Designing a minibinder against a bacterial SulP sulfate permease

Let us begin with a tryptophan. It sat in a loop of our target, a bacterial sulfate permease of the SulP family, at a site that also included a pair of phenylalanines and a beta strand. The binder was a miniprotein of 82 residues. Every structure and outcome here came from computation, and no binding was measured in the laboratory.

The target sequence, possibly one domain of the protein: MRTYRITGQIFFATAEAFHAAFDFREEGLTGVVIDLQAAHFWDISAINALDRVVLKLRHHGITVDVVGMNEATATMVERIGTHDKPGATFAVGGH

The starting binder: SRKAKREFKKFLKNPREYLRIEKDGKKAYKKLENMKDVFREYLREEGLSEREINRFFERIIRAGSVRESKRLIEEIIRRVEN

Folding the sequences together gives this model.
Amino acid sequence: MRTYRITGQIFFATAEAFHAAFDFREEGLTGVVIDLQAAHFWDISAINALDRVVLKLRHHGITVDVVGMNEATATMVERIGTHDKPGATFAVGGH
Amino acid sequence: SRKAKREFKKFLKNPREYLRIEKDGKKAYKKLENMKDVFREYLREEGLSEREINRFFERIIRAGSVRESKRLIEEIIRRVEN
């Protein structure tokens, strides 16, 4: 089990840094918690980065729990996000 | 105030300093200020109405690319400083 605590601003200028901080190849890892309690998501780029992280972890067989979303973040995930919608998969190699 | 303007411009120069990701870490450090709120205050002090500020952030949410988001921010800063 690994917890990623996210603090600060995720938007077009930091979305790549957000995605790059996750380790997708860690041996023996079965679960990840992404704690968004202190995170501020600004835009589609940020939500897409979250989606890609979650779906890529799931593709590697890792259980993901996203916790601590404030109301603004939860609203954007509902409107824009894909990781919590039917049929969402991480597309290997061709994103 | 001039503090909000200064803080936001500092943030734009080094946005990565305003994102921390801790793996199995200690408690998160001091909360980083919500830079959307800082930007709202900056724009408000430059004379934009709440309606104009809200419309700008709705456009940011819906921008279809990183390039468009950057353009919107640069445009509104240019507008309020000229």
């Amino acid at each position: 089990m690994r917890t990623y605590r996210i603090t600060g601003q995720i938007f077009f200028a930091t979305a790549e840094a957000f995605h790059a901080a996750f380790d997708f190849r860690e041996e023996g890892l079965t679960g990840v918690v992404i704690d968004l309690q202190a995170a501020h998501f600004w835009d589609i780029s940020a939500i897409n980065a979250l989606d890609r992280v979650v779906l890529k972890l799931r593709h590697h067989g890792i259980t993901v729990d996203v916790v601590g979303m404030n109301e603004a973040t939860a609203t954007m995930v509902e409107r824009i996000g894909t990781h919590d919608k039917p049929g969402a998969t991480f597309a290997v190699g061709g994103h | 105030s001039r503090k909000a303007k200064r803080e936001f411009k500092k943030f734009l120069k080094n946005p990565r300093e305003y994102l921390r990701i801790e793996k199995d870490g200690k408690k998160a450090y001091k909360k980083l200020e919500n830079m959307k709120d800082v930007f709202r205050e900056y724009l408000r002090e430059e004379g934009l109405s709440e309606r104009e500020i809200n419309r700008f952030f709705e456009r940011i949410i819906r921008a279809g690319s990183v390039r468009e988001s950057k353009r919107l921010i640069e445009e509104i800063i240019r507008r309020v400083e000229n």

In the starting model, the binder's strand paired with the target's through backbone hydrogen bonds, while the binder's Leu19 and Ile21 lay against target residues including Ile6, Ile10 and Phe18. The binder's first helix met that tryptophan, Trp42, and its fourth helix met the target's Phe12. Each mutant was made from the best binder so far, which we will call the parent sequence.

1. After K27Q and V66Y, the binder was predicted to hold the target about as tightly as the parent sequence did. Binder Gln27, in a loop, made a backbone hydrogen bond to target Arg5, which the lysine had only grazed. In the fourth helix, Tyr66 kept the valine's contact with target Phe12 and also reached Ala13. The larger ring fitted, but the pair brought no clear benefit and was dropped.

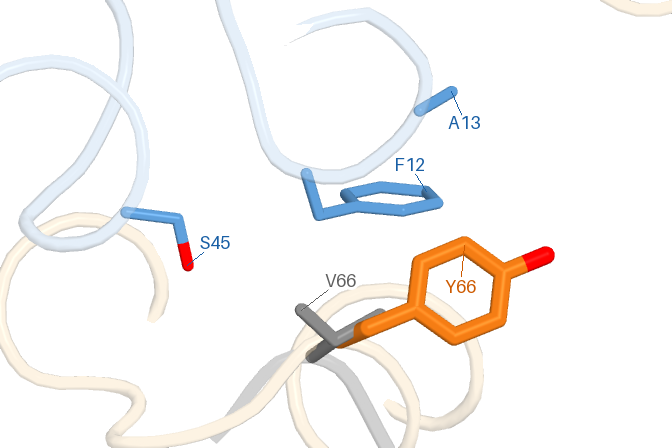
V66Y beside target Phe12, Ala13 and Ser45, with the old side chain gray, the new one orange and target residues blue. Throughout, dashed lines are the polar contacts of just the one model drawn; the discussion ignores those that don't recur across predictions.

2. With F8Y and N34T, binding would probably have been severely compromised. Binder Phe8, in the first helix, had rested on target Trp42, and the loop residue Asn34 had hydrogen-bonded to target His40. The mutant could not be placed reliably on the target. An added hydroxyl might have disturbed the aromatic packing, or the branched threonine might have suited the loop poorly. We kept the parent.

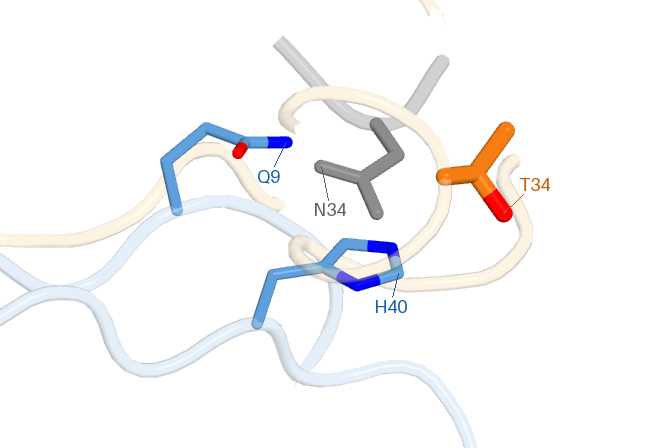
N34T, overlaid on the parent's pose, with target Gln9 and His40.

3. The sequence containing F8Q, R16A and K70L was predicted to bind far more loosely, and was discarded. Binder Phe8 again lost its ring, this time to a polar amide. Arg16 had only brushed target Thr14 and Ala17, while Lys70 had lain against target Phe12. No trustworthy complex emerged. Weaker packing on target Trp42 was a plausible cause, though the other edits may have contributed.

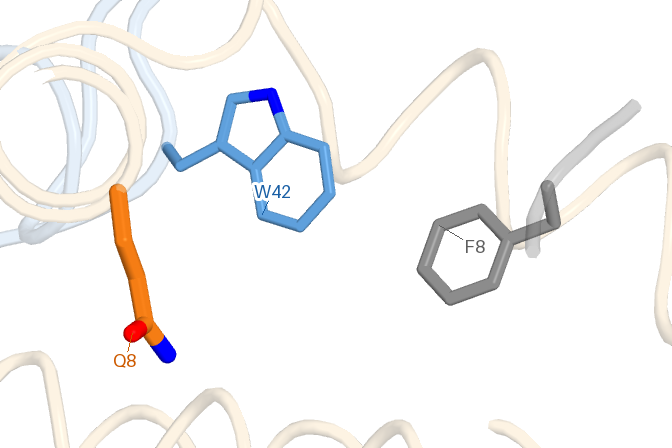
F8Q, overlaid on the parent's pose, with target Trp42.

4. For Y18L with R20E, predicted affinity declined steeply, and the parent sequence stayed. Binder Tyr18 and Arg20 had paired, backbone to backbone, with target Gln9 and Thr7. Other side chains can in principle support such bonds, yet the mutant's position was left uncertain. The contacts did not explain this, although losing a ring and reversing a charge might have unsettled the binder's strand.

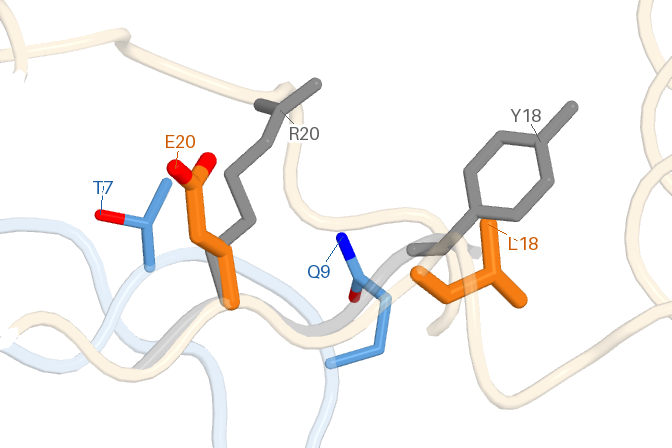
Y18L and R20E with target Thr7 and Gln9.

5. Judged against the parent sequence, G25A, E33K and I61V conferred improved binding in the model. Binder Ala25 still only skimmed target Arg5, and Lys33 kept the glutamate's backbone hydrogen bond to target Gln9. In the third helix, Val61 formed a backbone hydrogen bond with target Ile44, where the isoleucine had made only glancing contacts. Elsewhere, binder Tyr29 engaged target Gln37 and Ala38, and binder Leu32 gained a backbone bond to target His40. The binder seemed to have settled more closely, though no single edit could take the credit. All three were carried forward.

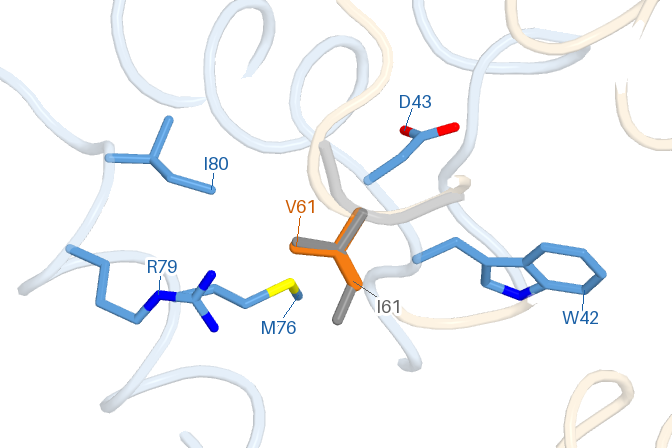
I61V with target Trp42, Asp43, Met76, Arg79 and Ile80.

6. R20K, K36L and V61K together destabilized the modelled complex, and were not kept. Binder Lys20 preserved the pairing with target Thr7. Leu36 still touched target Trp42 but lacked the lysine's hydrogen bond to the backbone of target Phe41. Lys61 traded the bond with target Ile44 for contacts with Met76 and Arg79. New contacts appeared elsewhere, but binder Phe8 left target Trp42 and binder Ile21 left target Phe18, losses that may have outweighed the gains.

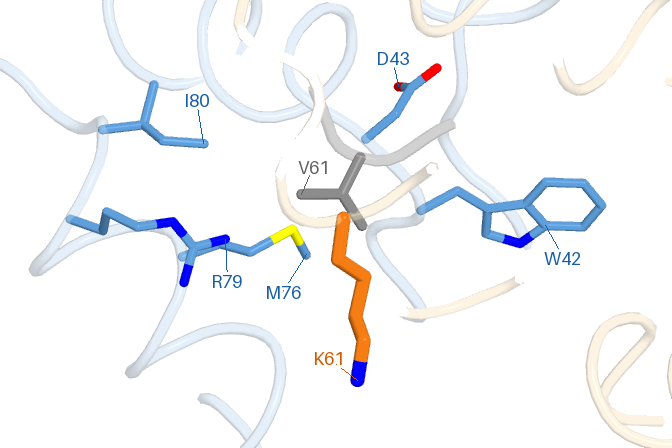
V61K with target Trp42, Asp43, Met76, Arg79 and Ile80.

7. After R20N and S69V, the binder was expected to hold on far more loosely than the parent sequence, which we retained. Binder Arg20 had paired with target Thr7, and Ser69 had sat against target Phe12. The model offered no dependable arrangement for this mutant. Asparagine tends to be a poor strand former, and valine is both bulkier than serine and awkward in helices, so either edit could have mattered.

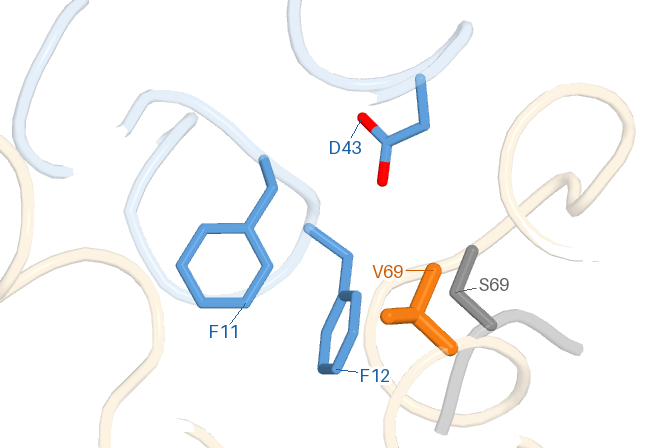
S69V, overlaid on the parent's pose, with target Phe11, Phe12 and Asp43.

8. Had we adopted L19N and D24Q, binding would probably have been badly impaired. Binder Leu19 had nestled against target Ile10, Thr14 and Phe18. Just past the strand, binder Asp24 had formed a salt bridge with target Arg2 and hydrogen bonds with Thr3. The mutant found no convincing placement, perhaps because it put an amide on a largely nonpolar patch and also removed the charge that paired with the arginine.

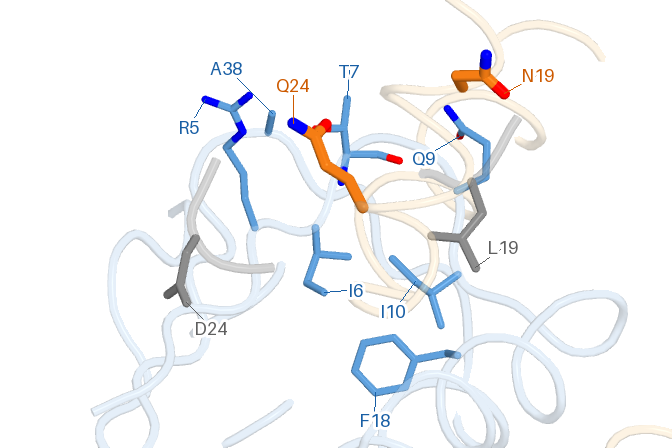
L19N and D24Q, overlaid on the parent's pose, with target residues including Arg5, Ile10 and Phe18.

9. The mutant carrying F11R, A25M and A63L bound much more weakly in the prediction, and was set aside. The binder's Phe11 had packed against the target's Gln9, Phe11 and Trp42. Of the two binder alanines, Ala25 had scarcely met the target and Ala63 had no consistent contact. With no reliable structure to inspect, we could only suspect that a charged arginine sat poorly in that aromatic cluster.

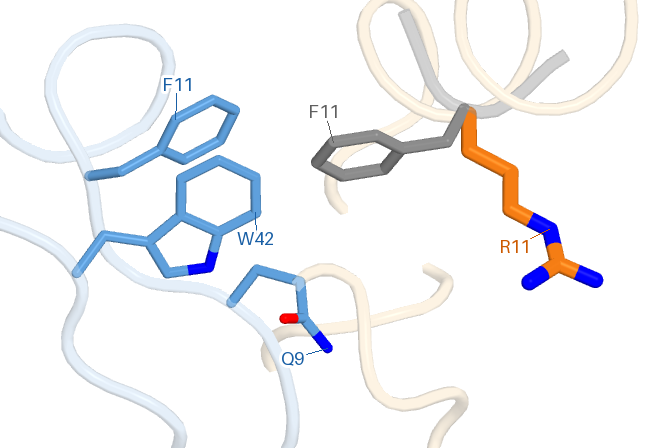
F11R, overlaid on the parent's pose, with target Gln9, Phe11 and Trp42.

10. With F11L and K27I, predicted affinity fell below that of the parent sequence, so neither was kept. Binder Leu11 still reached target Phe11 and Trp42 but no longer touched Gln9. Binder Ile27 retained the backbone bond to target Arg5 that Lys27 made in this parent. Leucine preserved the nonpolar character of position 11, but may have filled the space less well than a flat ring.

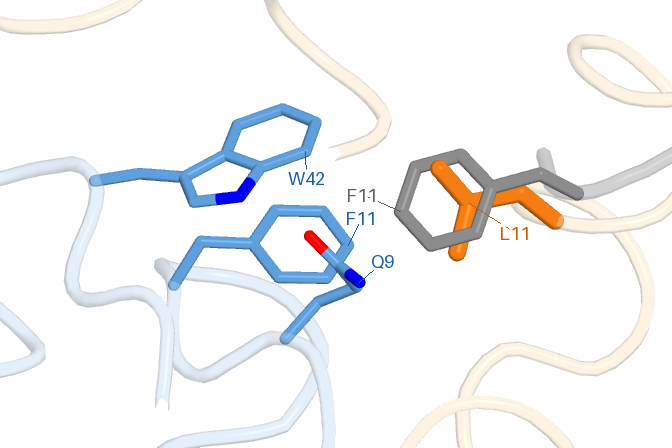
F11L with target Gln9, Phe11 and Trp42.

11. Relative to the parent sequence, L19R, E22N and A25S greatly diminished computed binding, and went no further. Binder Leu19 gave way to a long, charged side chain. Binder Glu22, which had both paired with the backbone of target Arg5 and formed a salt bridge with it, lost its charge. Binder position 25 had been marginal to the interface. The complex was too uncertain to interpret, but either strand edit offered a reasonable explanation.

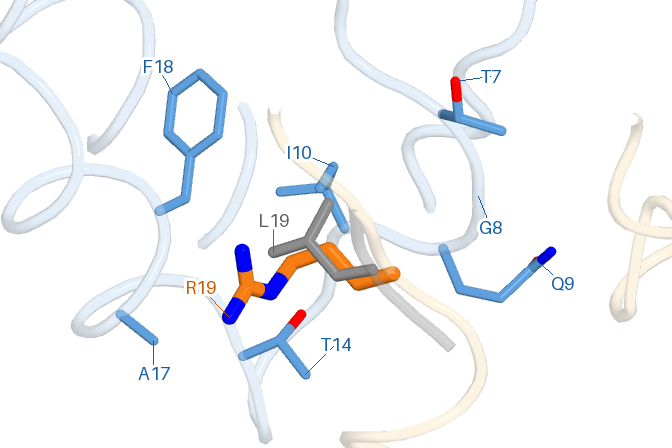
L19R with target residues including Ile10, Thr14, Ala17 and Phe18.

12. L19D and L32E strongly destabilized the predicted complex, leaving the parent in place. Here we could see what moved. Binder Asp19 abandoned target Ile10, Thr14 and Phe18, instead touching Gly8 and hydrogen-bonding to the backbone of Gln9. Binder Glu32 kept contact with target Thr7 but lost Gly8 and the bond to His40. Binder Tyr18 also lost its pairing with target Gln9. Like the earlier substitutions at position 19, this suggested that the patch disfavored polar side chains.

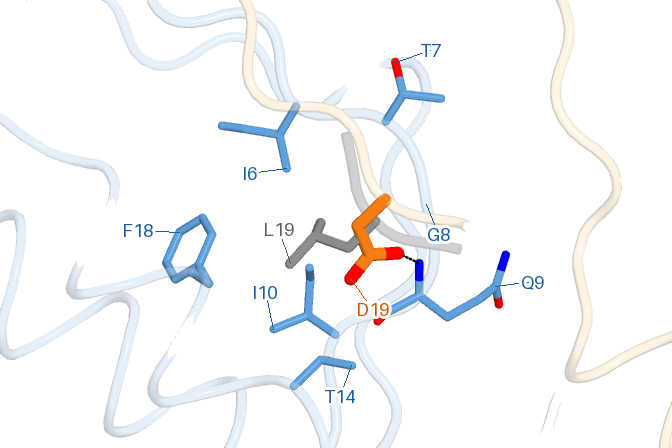
L19D with target residues including Gly8, Gln9, Ile10, Thr14 and Phe18.

13. After L32Q and V61I, the binder was predicted to grip the target more tightly than the parent sequence did. Binder Gln32 gave up the leucine's contact with target Thr7, kept Gly8 and His40, and added a hydrogen bond to Gln9. A neutral amide plausibly suited this polar spot. The restored binder Ile61 kept the backbone bond to target Ile44, so that bond did not require valine. Both edits passed into the new parent.

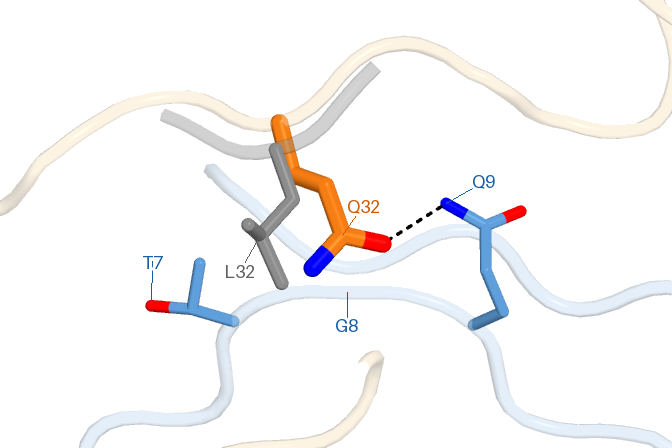
L32Q with target Thr7, Gly8 and Gln9.

14. With I61V and A63L, binding would probably have been improved, and this mutant became the parent sequence. Binder Val61 held the same backbone bond to target Ile44. In the neighboring loop, Leu63 brushed target Ile44 and Ser45, where alanine had brushed only Ile44, while binder Lys36 lost its bond to target Phe41. These small shifts did not really explain the gain. Notice that A63L had also appeared in the ninth mutant, so an edit could not be judged apart from its companions.

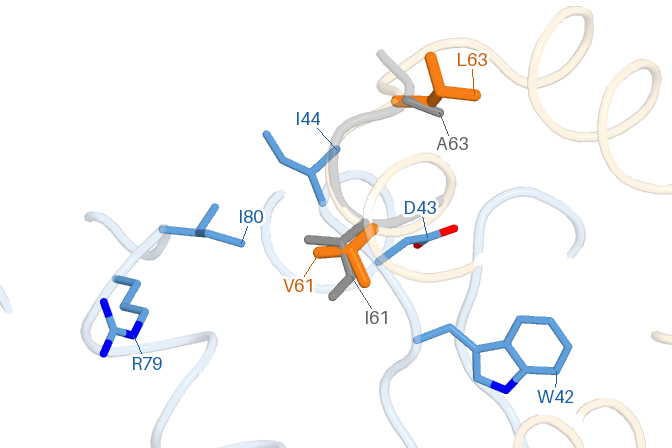
I61V and A63L with target Trp42, Asp43, Ile44, Arg79 and Ile80.

15. The sequence containing Y18H and I73Y was modelled as binding more loosely, and was not retained. Binder His18 maintained the pairing with target Gln9. In the fourth helix, Tyr73 kept the isoleucine's contact with target Phe12, reached Trp42 and hydrogen-bonded to Asp43. However, binder Ile21, Tyr29 and Gln32 lost contacts with target Phe18, Gln37 and Gln9, respectively. Gains on one side may have come at the expense of the other.

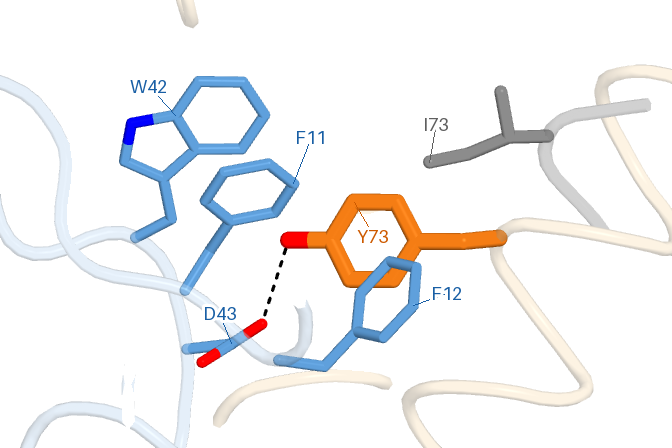
I73Y with target Phe11, Phe12, Trp42 and Asp43.

16. For Y18T with K27A, expected affinity declined from that of the parent sequence, which stood. Binder Ala27 kept the backbone bond to target Arg5, as had every residue modelled in place of that lysine. Binder Thr18 lost the pairing with target Gln9 and only skirted the area. The tyrosine may have helped to position the backbone there.

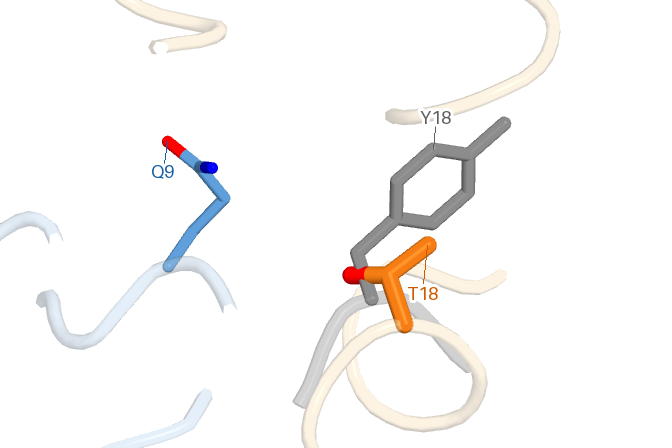
Y18T with target Gln9.

The best design overall was therefore the fourteenth mutant, predicted to bind far better than the start, with a confidently modelled interface. It carried G25A, L32Q, E33K, I61V and A63L.

Its sequence: SRKAKREFKKFLKNPREYLRIEKDAKKAYKKQKNMKDVFREYLREEGLSEREINRFFERIVRLGSVRESKRLIEEIIRRVEN

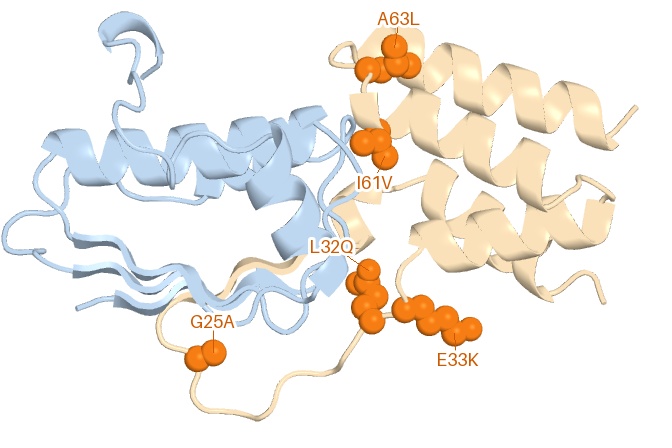
The final complex, with the target pale blue, the binder pale orange and side chains that differ from the start as orange spheres.

So what did this target want? Since edits always came in groups, our conclusions remain inferences. The predictions favored a binder strand paired along target Thr3 to Gln9, with nonpolar Leu19 and Ile21 covering the patch around target Phe18, and acidic Glu22 and Asp24 facing target Arg5 and Arg2. They favored binder phenylalanines at 8 and 11 against target Trp42, and binder Val66, Ser69 and Ile73 around target Phe12. The better binders added Tyr29 contacts with target Gln37, a neutral amide at 32 reaching target Gln9, and a branched nonpolar residue at 61 whose backbone bonded to target Ile44.

The predictions argued against polar or charged side chains at binder position 19, against replacing either phenylalanine, and against removing the two acids. Every mutant that altered binder Tyr18 or Arg20 also fared worse, even when the backbone bonds survived. Above all, they disfavored gaining new contacts at the cost of the established ones along the strand and on the aromatic rings.